What makes a binder better against a Nitrospirota ATPase

What is the target? It is an ATPase from a Nitrospirota bacterium, and the sequence shown may be just one domain of it.

Target sequence: MFIRLIAPESLHLGFASAGVECIPVETAQDAWPVIAESIAQPDLAILLIATTIAEPWRAELEQVQASRAFPLILEIPDLAHEPPRGADILSSLMTRFGLKV

What is the starting design? It is a minibinder of 85 residues that meets the target with three helices.

Starting binder sequence: QSLPKKQAKKVLKKHKKELKKHPEKKEEAEEFEEDAEEFEEEMDEIVEEAEEEGLSEDEIEELEDMMAFKYIVFLAYKFARAMSN

The two are predicted to dock like this:
């Protein structure tokens, strides 16, 4: 299984060095064919999408997440944004496993 | 299969090594390591809670693997921020 990032090239450095396959997409309107192809990959564990790329496709992405167990789809904020704390990032998994948040 | 956990350990080790190559980024490297330690502490606390709540070994392993995927993403993002300055 592998992890893929769909994002502007400016986001690639940290992810590529972590072994994430990075696909450059600079314009959100151009993204859907790459997103749809990624969702069709049988061995993709996680699909990461830059927030600016994901915005116009959220309704479609929500539909996919509701109908499929894989890939896990996560949005990545731009580098100027302070990331959430680890506790906040992990809270959805706690809920999924019936643990207190 | 524990592939995400093995990957997360490799990513952390690689990112710490790369940041040490940049002494001008000493503060960023310290923050990266602190954030990684904090994330790991949160994961440990979640596993303890899962054990207290009676989740099976298989359920806990699944939980740990999913946390490791999120940890890889967190490390990649924090590293990218540290190196972008």

How does it sit? In the model, helix 1 of the binder lies by target residues Ser17 and Ala18, where binder Val11 packs and Lys14 and His15 hydrogen-bond. Helix 2 runs along target Leu90, Met94 and Leu99, using Phe39, Ile46 and Ala50. Helix 3 covers the most ground: its Met66 and Met67 meet target Leu93, Val73 meets Leu48, and Tyr77 sits among Phe15, Ile76 and Pro83. Nothing here has been measured: the structures and the effects of every swap are computed by a structural model, likely but unverified.

How would binding to the target shift if the binder took on Phe69Met/Arg81Trp, two swaps on helix 3?
Result: It would probably strengthen, by a plain margin, so both swaps are kept. Phe69 packs on target Ile3, Ala45 and Ile46; Met69 packs on Ile46 and Leu72. Arg81 has a salt bridge with target Glu82 and hydrogen bonds to the backbone of Leu79 and His81. Trp81 gives these up and packs on Glu82 and Pro83. An aromatic ring plausibly suits the proline, but the pair was tried together, so neither swap can claim the gain.

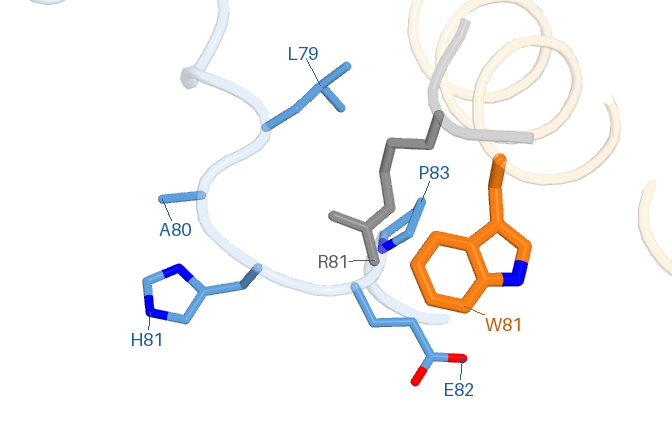
Close-up of Arg81Trp, with the old side chain in gray, the new one in orange and target residues Leu79, Ala80, His81, Glu82 and Pro83 in blue. Dashes in these pictures mark polar contacts in a single prediction; the discussion ignores those that don't recur across predictions.

If it isn't too much trouble, could you let me know whether His15Gln, on helix 1, is likely to hurt the interaction with the target?
Result: Yes, it likely hurts it, and badly; the swap is dropped. His15 hydrogen-bonds to target Ser17 and to the backbone of Gly14, and packs on Ala18. Gln15 keeps only a faint touch on Ala18. Glutamine is polar too, so the likely loss is the flat aromatic ring and its packing.

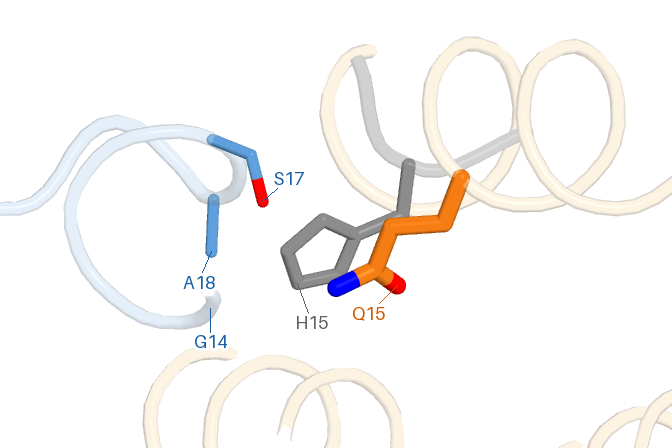
Close-up of His15Gln beside target residues Gly14, Ser17 and Ala18.

Is this binder improved by Tyr77Lys, in the middle of the helix 3 contact?
Result: It appears not; predicted binding worsens greatly, and Tyr77 stays. Tyr77 packs on target Phe15, Pro77, Leu79 and Pro83 and hydrogen-bonds to the backbone of Pro77. With Lys77 the model finds no placement it trusts, so there are no new contacts to read. A charged chain is probably a poor guest among such greasy neighbors.

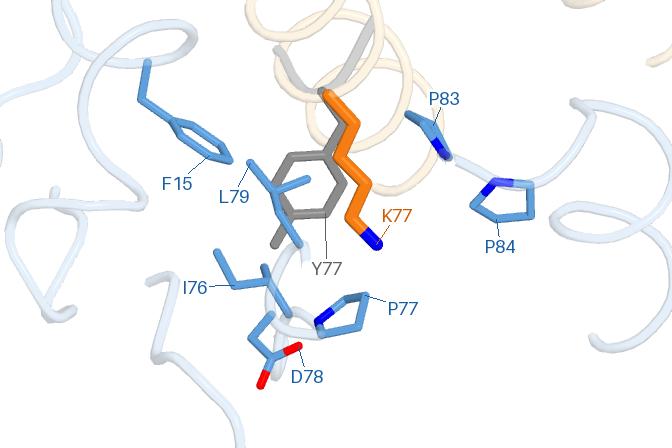
Close-up of Tyr77Lys, with the variant laid onto the earlier design's pose, near target residues Phe15, Ile76, Pro77, Asp78, Leu79, Pro83 and Pro84.

If the Lys70Leu variant were made, with the swap on the target-facing side of helix 3, would it lose grip on the target?
Result: No, its grip would be expected to tighten, by a plain margin, and Leu70 is carried forward. Lys70 packs on target Ile89 and Leu93 with the carbon part of its chain. Leu70 reaches Ile46, Leu72, Ile89, Leu90 and Leu93. The surroundings are nearly all hydrophobic, so trading a charge for a greasy side chain is the likely reason.

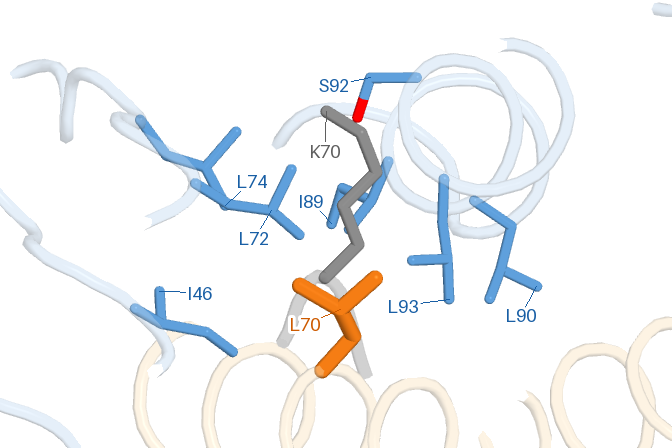
Close-up of Lys70Leu among target residues Ile46, Leu72, Leu74, Ile89, Leu90, Ser92 and Leu93.

Does Met67Glu/Phe74Tyr, both on helix 3, make this binder a better binder?
Result: No, it's predicted to be no different, and neither swap is kept. Met67 packs on target Leu90 and Leu93, while Glu67 holds only Leu93. Tyr74 packs on Gly86 and Ile89 just as Phe74 does. A charge at 67 might be expected to cost something, and the contacts don't show what makes up for it.

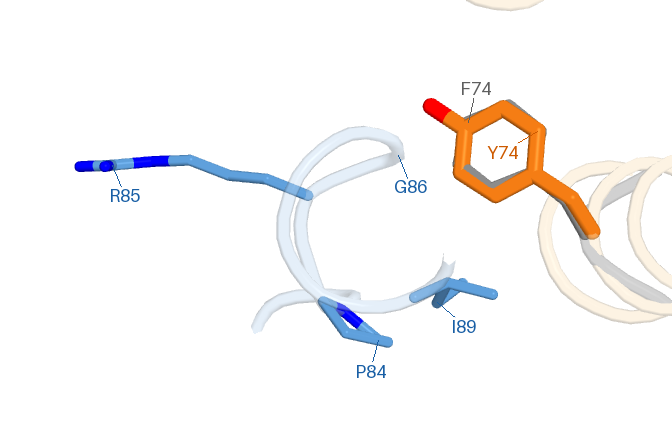
Close-up of Phe74Tyr near target residues Pro84, Arg85, Gly86 and Ile89.

How would binding to the target shift if the binder took on Trp81Met/Asn85Met, at the end of helix 3 and in the tail after it?
Result: It would likely weaken, plainly though not drastically, so Trp81 and Asn85 remain. Trp81 packs on target Leu79 and Pro83; Met81 keeps only Pro83. Asn85 just grazes Leu79, and Met85 finds no lasting contact. The lost aromatic ring is a reasonable suspect, though the two swaps came together.

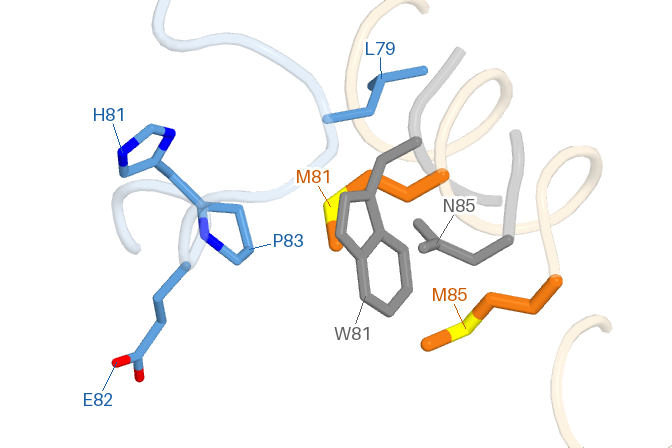
Close-up of Trp81Met/Asn85Met near target residues Leu79, His81, Glu82 and Pro83.

If it isn't too much trouble, could you let me know whether Leu63Ser/Leu70Phe, both on helix 3, is likely to hurt the interaction with the target?
Result: No, the interaction probably stays the same, and the best design so far is unchanged. Leu63 packs on target Leu93 and Phe97, whereas Ser63 makes only slight contact with Met94 and Leu99. Phe70 still packs on Ile46, Leu72, Leu90 and Leu93, and adds Met94, Phe97 and Leu99. The larger hydrophobic side chain at 70 may offset the smaller polar one at 63.

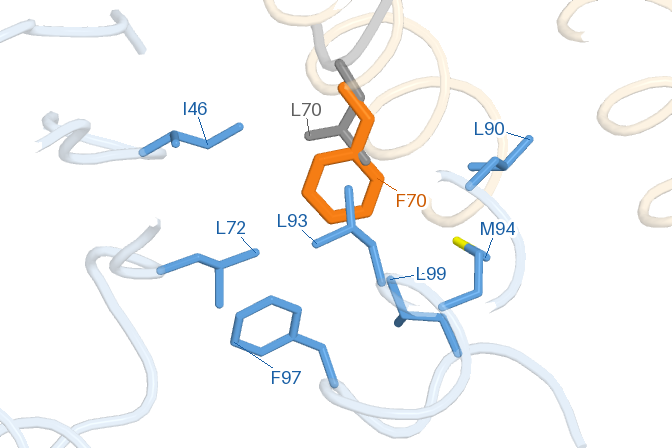
Close-up of Leu70Phe among target residues Ile46, Leu72, Leu90, Leu93, Met94, Phe97 and Leu99.

Is this binder improved by Ile46Val/Lys78His, one swap on helix 2 and one on helix 3?
Result: It appears not; nothing much changes in the prediction, and both swaps are left out. Ile46 packs on target Leu90 and Met94, and the shorter Val46 keeps only Met94. Lys78 packs on Pro83; His78 does too, and adds a hydrogen bond to the backbone of Pro84. The small loss and small gain may cancel.

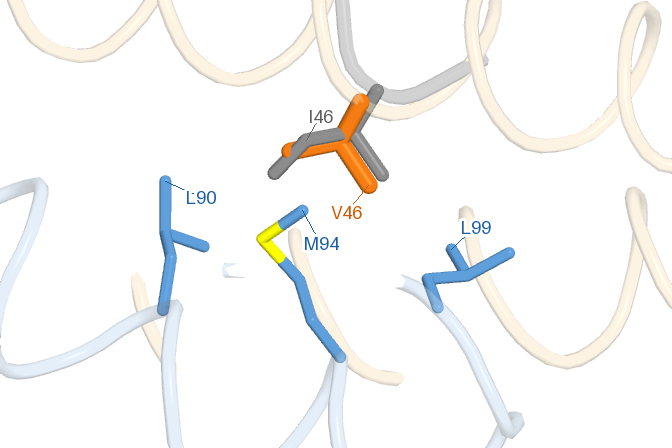
Close-up of Ile46Val near target residues Leu90, Met94 and Leu99.

If the Ala50Leu/Ala80Ile variant were made, enlarging a side chain on helix 2 and another on helix 3, would it lose grip on the target?
Result: Yes, its grip would be expected to loosen, by a large margin, and both alanines stay. Leu50 packs on target Leu99, as Ala50 does. Ile80 keeps Ala80's contact with Leu79 and adds Gly14 and Phe15. These contacts don't explain the drop. Added bulk may be crowding one site or both, but the pair can't say which.

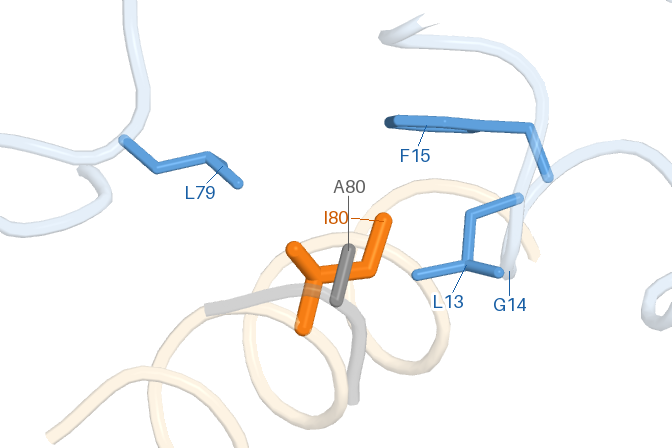
Close-up of Ala80Ile near target residues Leu13, Gly14, Phe15 and Leu79.

Does Leu70Val/Ala80Gln, both on helix 3, make this binder a better binder?
Result: No, a plainly worse one by prediction, and both swaps are dropped. Leu70 packs on target Ile46, Leu72, Ile89, Leu90 and Leu93, while Val70 keeps only Ile89 and Leu90. Gln80 gains hydrogen bonds to the backbone of Ser10, Leu11 and Gly14. The shorter side chain at 70 probably fills its site less well, though the effect of Gln80 can't be separated out.

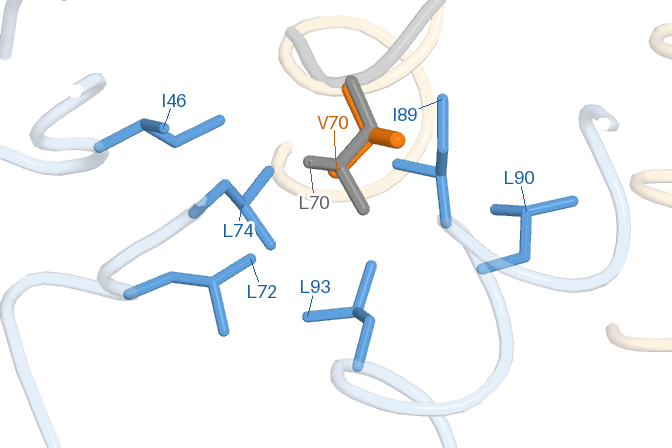
Close-up of Leu70Val among target residues Ile46, Leu72, Leu74, Ile89, Leu90 and Leu93.

How would binding to the target shift if the binder took on Ala50Tyr/Ala76Phe, on helices 2 and 3?
Result: It would likely weaken a great deal, so neither swap is kept. Tyr50 packs on target Met94 as well as Leu99, and Phe76 adds Gly14 and Ala18 to Ala76's contact with Phe15. Yet hydrogen bonds from Lys14 and His15 on helix 1 disappear. Large rings may be pushing the helices out of place, but which one matters more is unknown.

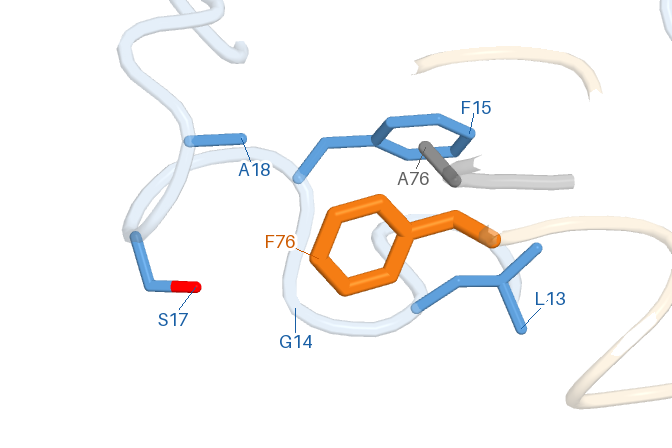
Close-up of Ala76Phe near target residues Leu13, Gly14, Phe15, Ser17 and Ala18.

If it isn't too much trouble, could you let me know whether Val73His, on helix 3, is likely to hurt the interaction with the target?
Result: Yes, it likely hurts it, and severely; Val73 stays. Val73 packs on target Ile3 and Leu48. His73 keeps Leu48, loses Ile3, and touches Ile76 and Ile89 instead. All of these neighbors are greasy, so a polar ring with no hydrogen bond to the target is probably out of place.

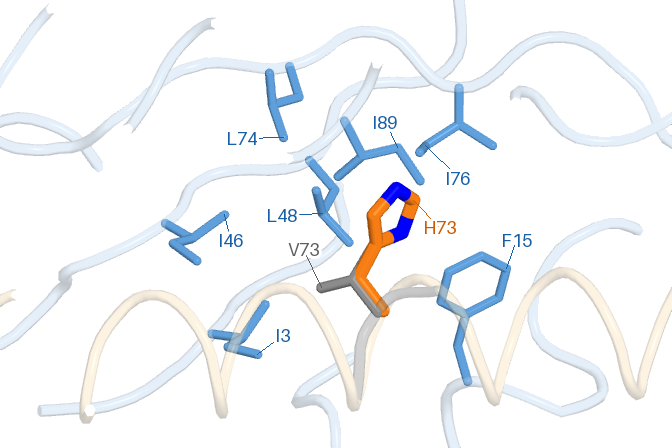
Close-up of Val73His among target residues Ile3, Phe15, Ile46, Leu48, Leu74, Ile76 and Ile89.

Is this binder improved by Ala80Thr/Trp81His, neighbors near the end of helix 3?
Result: It appears so, by a plain margin in the prediction, and both swaps are carried forward. Ala80 packs on target Leu79; Thr80 does too, and adds Leu11 and a hydrogen bond to the backbone of Gly14. Binder His81 keeps Trp81's packing on Leu79 and Pro83 and gains a hydrogen bond to the backbone of Leu79. Modest size with some polarity seems to suit this edge, though the credit can't be divided.

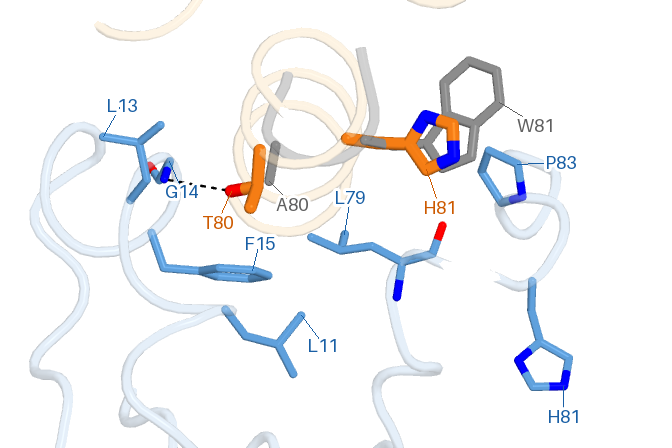
Close-up of Ala80Thr/Trp81His near target residues Leu11, Leu13, Gly14, Phe15, Leu79, His81 and Pro83.

If the Tyr77Leu variant were made, on helix 3, would it lose grip on the target?
Result: No, its grip is predicted to stay the same, and Tyr77 is retained. Tyr77 packs on target residues from Phe15 to Pro84 and hydrogen-bonds to the backbone of Pro77 and Asp78. Leu77 loses those bonds but still packs on Phe15, Ile76 and Pro84. Greasy contact probably matters more here than the hydrogen bonds, which also fits the poor showing of lysine.

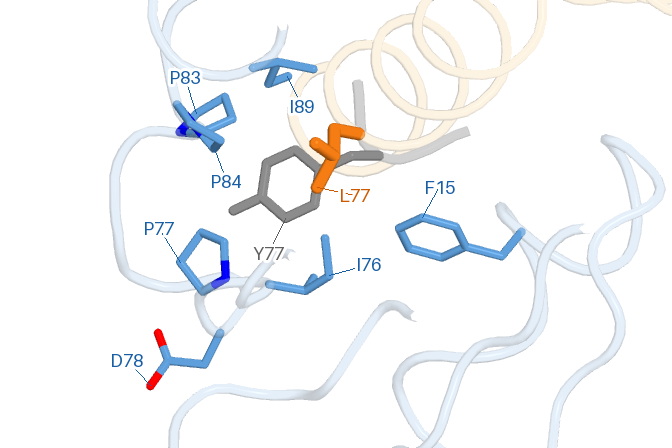
Close-up of Tyr77Leu near target residues Phe15, Ile76, Pro77, Asp78, Pro83, Pro84 and Ile89.

Does His15Phe, on helix 1, make this binder a better binder?
Result: No, it's expected to be no different, and His15 stays. His15 packs on target Gly14 and hydrogen-bonds to Ser17. Phe15 loses that bond but packs on Gly14, Ser17 and Ala18. Either aromatic ring seems to serve, unlike glutamine.

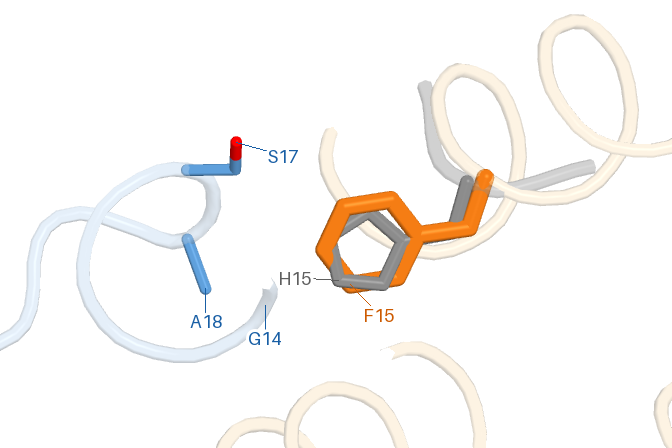
Close-up of His15Phe beside target residues Gly14, Ser17 and Ala18.

How would binding to the target shift if the binder took on Glu53Gln/Glu62Leu, on helices 2 and 3?
Result: It would probably not shift, and both glutamates remain. Gln53 packs on target Leu99 as Glu53 does, and Leu62 packs on Phe97 as Glu62 does. With the same partners held, little change is a natural outcome.

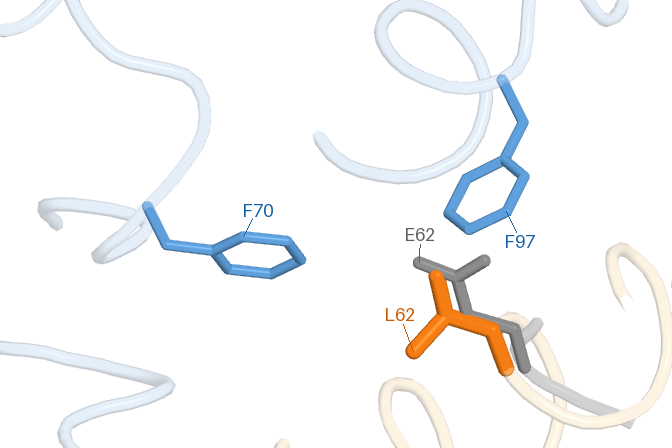
Close-up of Glu62Leu near target residues Phe70 and Phe97.

If it isn't too much trouble, could you let me know whether Glu62Gln/Met83Gly, at the start and near the end of helix 3, is likely to hurt the interaction with the target?
Result: Yes, it likely hurts it, by a large margin, and neither swap is kept. Glu62 packs on target Phe97 and Met83 on Leu13. The model can't place this variant with any confidence, so its contacts explain nothing. Glycine has no side chain to pack and tends to loosen helices, which may contribute, but the two swaps aren't separated.

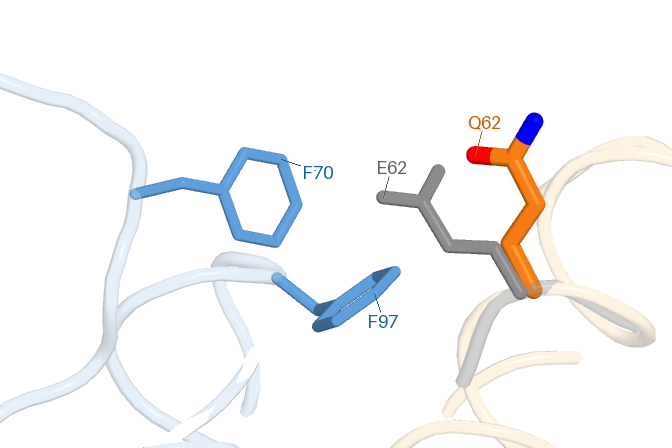
Close-up of Glu62Gln, with the variant laid onto the earlier design's pose, near target residues Phe70 and Phe97.

Which design comes out best? It is the one carrying Phe69Met/Lys70Leu/Ala80Thr/Arg81His relative to the start. It is predicted to bind far better than the starting design, with a confidently modelled interface.

Final binder sequence: QSLPKKQAKKVLKKHKKELKKHPEKKEEAEEFEEDAEEFEEEMDEIVEEAEEEGLSEDEIEELEDMMAMLYIVFLAYKFTHAMSN

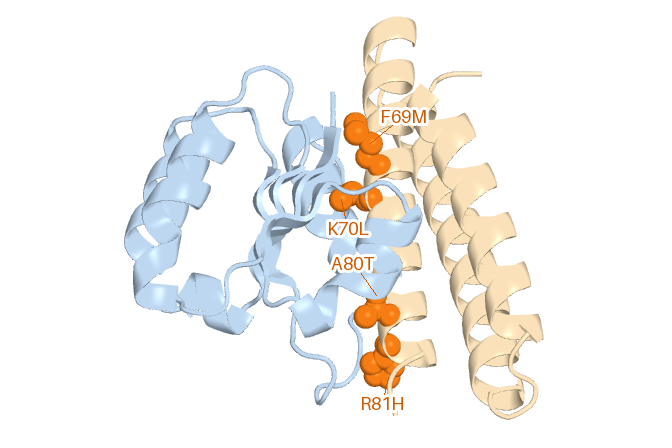
The whole final complex, with the target in pale blue, the binder in pale orange and the side chains that differ from the start as orange spheres.

What does this target want from a binder? The predictions favor a helix 3 that lays hydrophobic side chains along the target's greasy surface. Position 70 carries much of this: leucine beats lysine there, phenylalanine appears tolerated, and valine looks too short, though those last two were tested in pairs. Position 73 favors valine over histidine. Position 77 wants a hydrophobic or aromatic side chain, with tyrosine and leucine about equal and lysine strongly disfavored. On helix 1, position 15 wants an aromatic ring, histidine or phenylalanine, rather than glutamine.

At the edge of the site, threonine at 80 with histidine at 81 is the favored pairing. Isoleucine or glutamine at 80, and methionine at 81, appear only in variants that fare worse. What should be avoided? Above all, a charge at 77 or a polar ring at 73. More tentatively, avoid bulk at 50 and 76, and glycine at 83, since those warnings rest on paired swaps.